User: The target is the putative protein YbeM from Escherichia coli.

Target sequence: MMTTILTIHVPSTPGRAWNMLVALQAGNIVARYAKLHLYDAFAIQESRRVDAGNEIAPLLEVEGMKVGLMTCYDLRFPELALAQALQGAEILVLPAAWVRGPLKEHHWSTLLAARALDTTCYMVAAGECGNKNIGQSRIIDPFGVTIAAASEMPALIMAEVTPERVRQVRAQLPVLNNRRFAPPQLL

Starting minibinder: VIINIELDEDSDDPDAIRIRAHSWDPDEDIEDDPDIDYAEIKRALQAFIEEYGGEGDFREYLNAGSRDV

A model of the two together, with the target as the first chain:
């Protein structure tokens, strides 16, 4: 059975929307996540028309692996990835329209690898292409190694992902167990 | 963009999953992938938009406000 993850805006109040991540299985919505961190930066103001979410989505279980849900700008906030990893996430998914700008490809590459490493999760980032967005979809393993990558052009990338790789990496690099700070809490 | 997750039936590891990340230009139609039932996805998204009071085609909501540029 295939699980499909994408984002779509849905109406909230008149003239405003939620930026929703949805997961589908067999034509049914099995998860939804309203984007927590709205992109109000680099002269862009998403919050002008979008309401911020107010909860971390429950993990989605797919074929025995636990999936944490993230959207675009959330990547810049390590607390969301960490909170989901502490809840047992093994895979973090990040659909994104990462807008072009100064050093933005560098930020994308750096942050994706960092989130995979500091949570010892797979990171699956799908980057929208076109005139305004950088593309560069990536699948990164729990040890921060890129195992699939796209250019700025439309592409399909794929990789095999296993719970055994997560266990092996976490045995060598148990960062989640070695922490000295309390788990993050949503305001 | 679309991320797909399914059991990797071709793997020697029975617990392996296959993850696919599909990206395209939002100014163009969703690219067809023969392994994806886009009709089922489109129907589900249309119903989802309507759950929130959306009117019109779900495609208008895929692009609305997501990039604020």
């Amino acid at each position: 059975m295939m699980t499909t993850i994408l984002t779509i805006h849905v109406p909230s109040t008149p003239g405003r929307a939620w930026n929703m991540l949805v997961a589908l299985q067999a034509g049914n919505i099995v998860a939804r996540y309203a984007k927590l961190h709205l992109y109000d930066a680099f002269a862009i103001q998403e919050s002008r028309r979008v309401d911020a979410g107010n909860e971390i989505a429950p993990l989605l279980e797919v074929e025995g692996m636990k999936v944490g849900l993230m959207t675009c700008y959330d990547l810049r906030f390590p607390e969301l990835a960490l909170a989901q990893a502490l809840q047992g996430a093994e895979i973090l998914v990040l659909p994104a329209a990462w807008v072009r700008g100064p050093l933005k490809e560098h930020h994308w590459s750096t942050l994706l690898a960092a989130r995979a490493l500091d949570t010892t999760c797979y990171m699956v980032a799908a980057g929208e292409c076109g005139n305004k967005n950088i593309g560069q979809s990536r699948i990164i393993d729990p040890f921060g190694v890129t195992i699939a990558a796209a250019s700025e052009m439309p592409a399909l990338i794929m990789a095999e992902v296993t719970p055994e790789r997560v266990r092996q990496v976490r045995a060598q690099l148990p960062v989640l167990n070695n922490r000295r700070f309390a788990p993050p809490q949503l305001l | 963009v679309i991320i797909n997750i399914e059991l990797d039936e071709d793997s020697d590891d029975p617990d392996a999953i296959r993850i696919r990340a599909h990206s395209w230009d939002p100014d163009e139609d969703i690219e067809d992938d023969p392994d994806i039932d886009y009709a089922e996805i489109k129907r589900a998204l249309q119903a989802f938009i309507e759950e929130y009071g959306g009117e019109g085609d779900f495609r208008e909501y895929l692009n609305a406000g997501s990039r604020d540029v």

All structures and binding effects here are computed, not measured.

What does F to L at binder position 48 do in the first trial?

Expert: Computed binding goes up. In the binder's first helix, F48 touches target I8, V10, M20, V22, I29 and R32, while L48 keeps only V10 and I29. Leucine may fit this mostly hydrophobic patch more comfortably, though the contacts alone don't explain the gain. This variant becomes the working design.

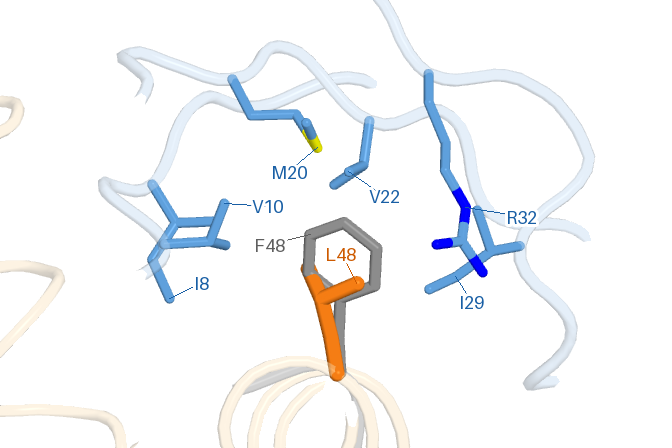
F to L at position 48, with the old side chain gray, the new one orange, and target residues including V10 and I29 blue. In every panel, a dashed line is a polar contact in that particular model; the discussion ignores those that don't recur across predictions.

User: What about I to V at both positions 19 and 49?

Expert: Computed binding stays about level, so neither mutation is kept. On the binder's second strand, V19 retains the backbone hydrogen bond to target A159 and trades target I91 for I139. In the first helix, I49 rests against target I8 and V10, whereas the shorter valine only grazes I8 and P11.

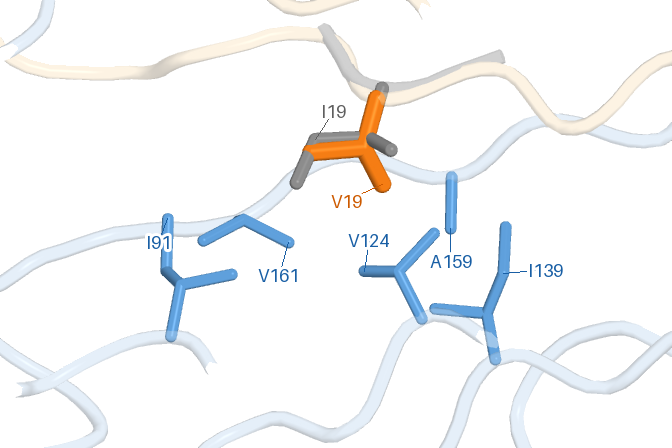
I to V at position 19, with target I91, I139 and A159.

User: And L to P at position 7 with W to F at position 24?

Expert: There is little change in computed binding, and the working design stands. Binder residue 7, on the first strand, still touches target E63. Loop residue 24 still bonds to target C129 through its backbone, which may explain why either ring serves.

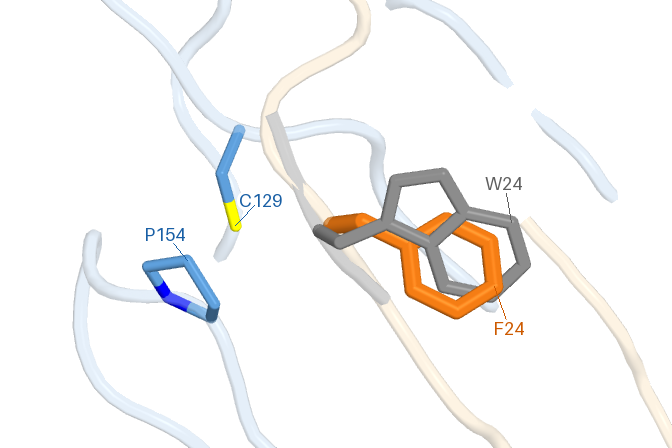
W to F at position 24, with target C129 and P154.

User: How do V to Y at position 1, A to M at position 21 and S to Q at position 66 fare?

Expert: Computed binding holds steady, so none carries forward. At the binder's tip, Y1 gives up target P95 and G127 but gains C129 and hydrogen bonds to E128 and A155. On the second strand, M21 extends to target V124 and I139, among others, while Q66 in the second helix only skims the surface.

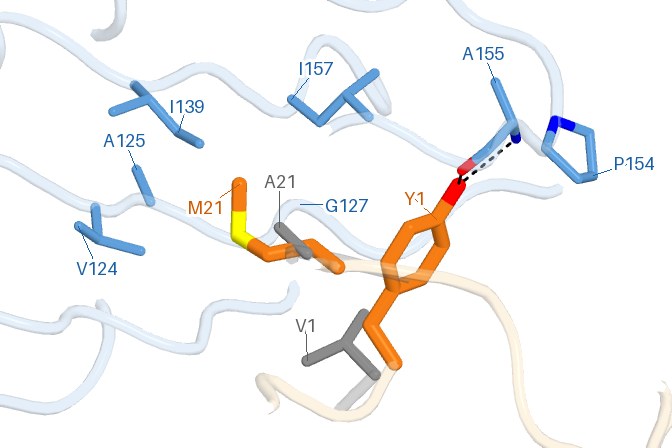
V to Y at position 1 and A to M at position 21, with target V124, I139 and A155.

User: What follows from H to N at position 22, E to M at position 40 and S to T at position 66?

Expert: Computed binding is much the same, and these are set aside. Binder N22 meets target L156 as histidine does. M40 stays against target A26 and G27 but cannot make glutamate's hydrogen bond to the G27 backbone, and T66 picks up target E128.

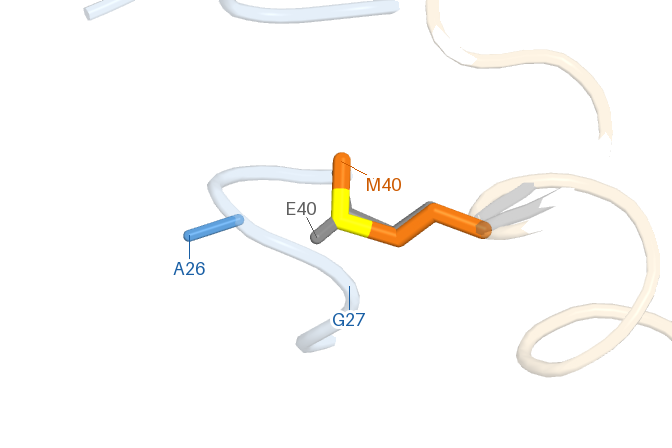
E to M at position 40, with target A26 and G27.

User: How about A to I at position 21 with Y to A at position 52?

Expert: Computed binding hardly moves, so the working design stays. Binder I21 adds target V124, S137 and I139. In the first helix, removing the Y52 ring loses target V10, W18 and M20 and a hydrogen bond to R32. The mutations may offset each other, or both may matter little.

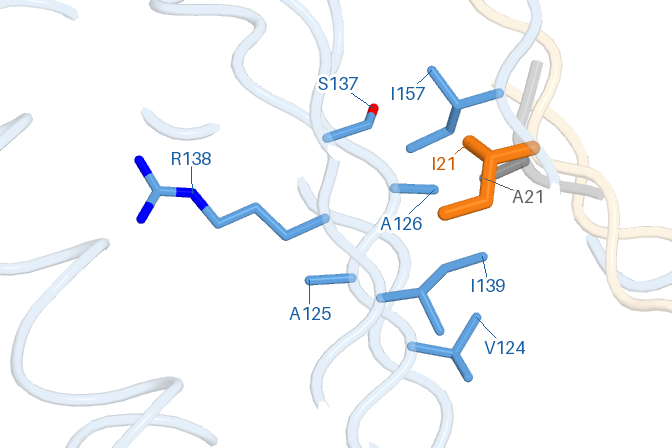
A to I at position 21, with target V124, S137 and I139.

User: What happens with N to Q at position 4 and I to L at position 5?

Expert: Computed binding goes up slightly, and both mutations join the working design. On the first strand, Q4 still touches target M2 and replaces a hydrogen bond to T4 with simple contact. Binder L5 keeps its backbone pairing with target T3, while its side chain shifts from target V62 and V67 to I5. The strand may sit a little better, but neither mutation can be credited alone.

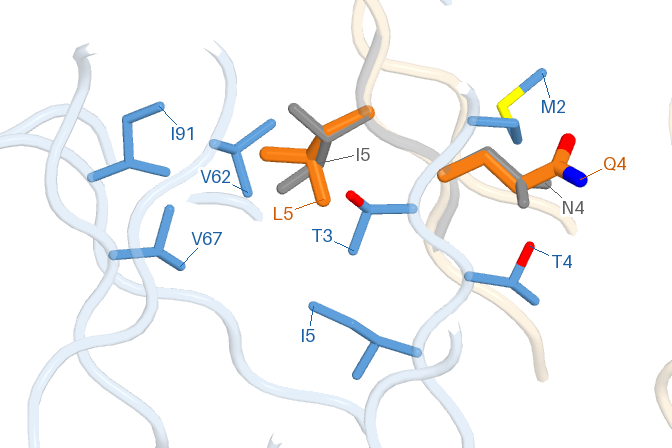
N to Q at position 4 and I to L at position 5, with target M2, T3, T4 and I5.

User: And Y to E at position 52, G to A at position 65 and S to R at position 66?

Expert: Computed binding is essentially unchanged, and none is adopted. Binder E52 forms a salt bridge with target R32 but loses W18 and M20, and binder E51 loses its own bridge to R32. A65 settles against target I8 and H9, and R66 pairs with target E128. The new charge pairs may only make up for what is lost.

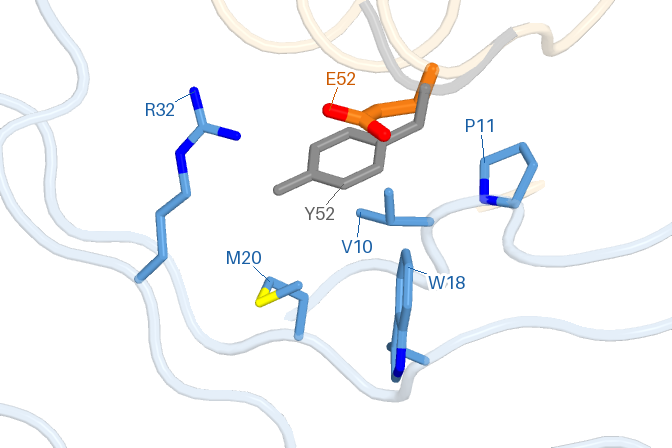
Y to E at position 52, with target W18, M20 and R32.

User: What of A to V at position 21, Y to E at position 52 and L to Y at position 62?

Expert: The trial leaves computed binding level and the working design intact. Binder V21 adds target A126 and I139, while E52 again exchanges hydrophobic contacts for a salt bridge to target R32. In the second helix, Y62 touches target I8 just as leucine does.

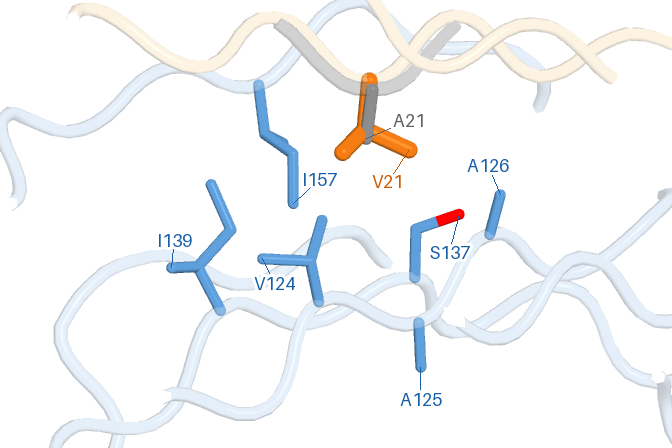
A to V at position 21, with target A126, I139 and I157.

User: Suppose A to V at position 21 comes with S to R at position 66?

Expert: No clear shift in computed binding appears, so neither is retained. Binder V21 again reaches target A126 and I139, and R66 turns serine's faint contact with target E128 into a salt bridge. An exposed bridge competes with water, which may limit its value.

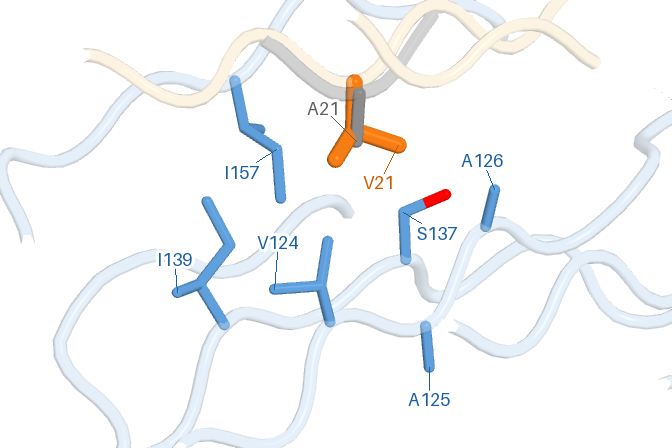
A to V at position 21, with target V124, A126 and I139.

User: What do L to Y at position 62, S to R at position 66 and D to S at position 68 do?

Expert: Computed binding goes up, and all three enter the working design. Binder Y62 touches target L6 as well as I8, and R66 bridges to target E128. In the tail, S68 lies against target H9, where D68 has no stable partner.

The first two mutations appear in earlier combinations without a gain, which points to position 68 without isolating it. In the starting design, binder D68 sits near target E46, so removing its negative charge may ease repulsion.

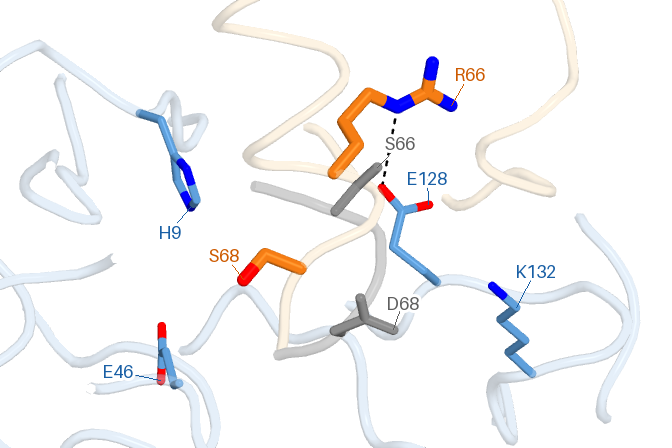
D to S at position 68 and S to R at position 66, with target H9, E46 and E128.

User: And A to V at position 21 with R to S at position 66?

Expert: Computed binding remains about the same, so the working design keeps A21 and R66. Valine adds target A126 and I139 once more, and serine replaces the salt bridge to target E128 with a hydrogen bond. This suggests that the bridge is dispensable.

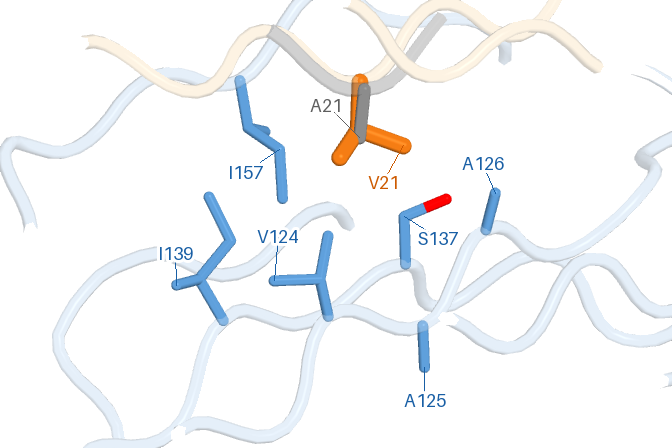
A to V at position 21, with target A126, S137 and I139.

User: How about L to S at position 5 with Y to H at position 61?

Expert: Computed binding goes down, and both are dropped. Binder S5 preserves the backbone bond to target T3 but loses leucine's contact with target I5. In the second helix, H61 still touches target I8 and P11 and bonds to the H9 backbone. Lost hydrophobic contact at position 5 is a plausible cause, though the smaller, more polar ring at 61 may contribute.

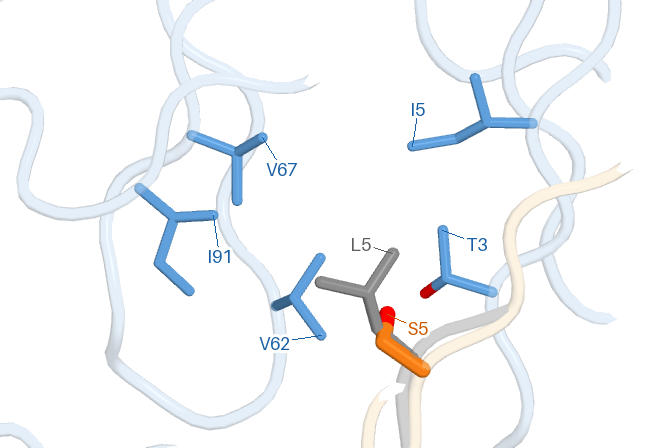
L to S at position 5, with target T3 and I5.

User: What comes of E to L at position 6, A to W at position 21 and Y to Q at position 61?

Expert: Computed binding goes down sharply, so none is kept. Binder L6 touches target M2 as glutamate does. W21 reaches target A126, S137, P154 and A155, while binder I3 loses target V93 and V124, suggesting that the bulky ring displaces the first strand. Binder Q61 keeps the backbone bond to target H9 but loses P11. The mutations' separate effects are unresolved.

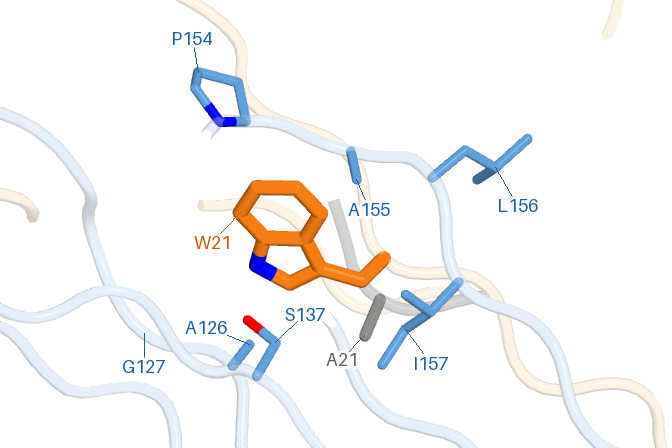
A to W at position 21, with target A126, S137, P154 and A155.

User: Which design is best overall?

Expert: It is the working design from trial 11, carrying Q4, L5, L48, Y62, R66 and S68. Its computed binding is far above that of the start, and its interface is confidently predicted.

Final sequence: VIIQLELDEDSDDPDAIRIRAHSWDPDEDIEDDPDIDYAEIKRALQALIEEYGGEGDFREYYNAGRRSV

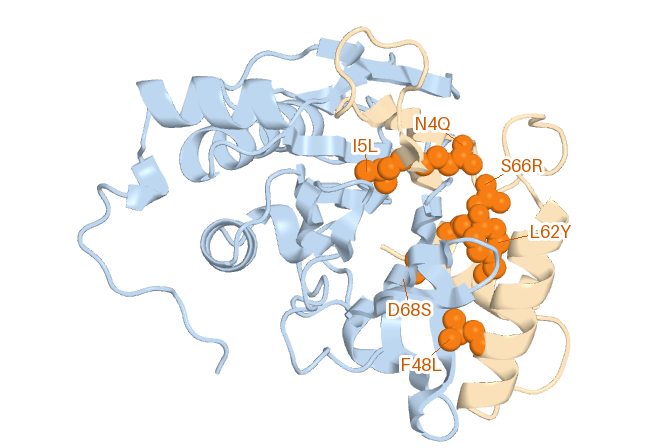
The final complex, with the target pale blue, the binder pale orange and side chains that differ from the start as orange spheres.

User: What does this target want from a binder?

Expert: The predictions favor two strands that pair with the target's backbone, through binder positions 3 and 5 and through 17, 19, 21 and 23, with hydrophobic side chains at 3, 5, 17 and 19. The binder's helices cover the patch around target I8 and V10 with L45, L48, I49, Y61 and Y62, and leucine is preferred to phenylalanine at 48. Small, neutral serine appears to suit 68, while 52 and 66 accept varied side chains.

Position 21 tolerates alanine, valine, isoleucine and methionine. The predictions argue against tryptophan there, serine at 5, and histidine or glutamine at 61, although each of these warnings rests on mutations made together.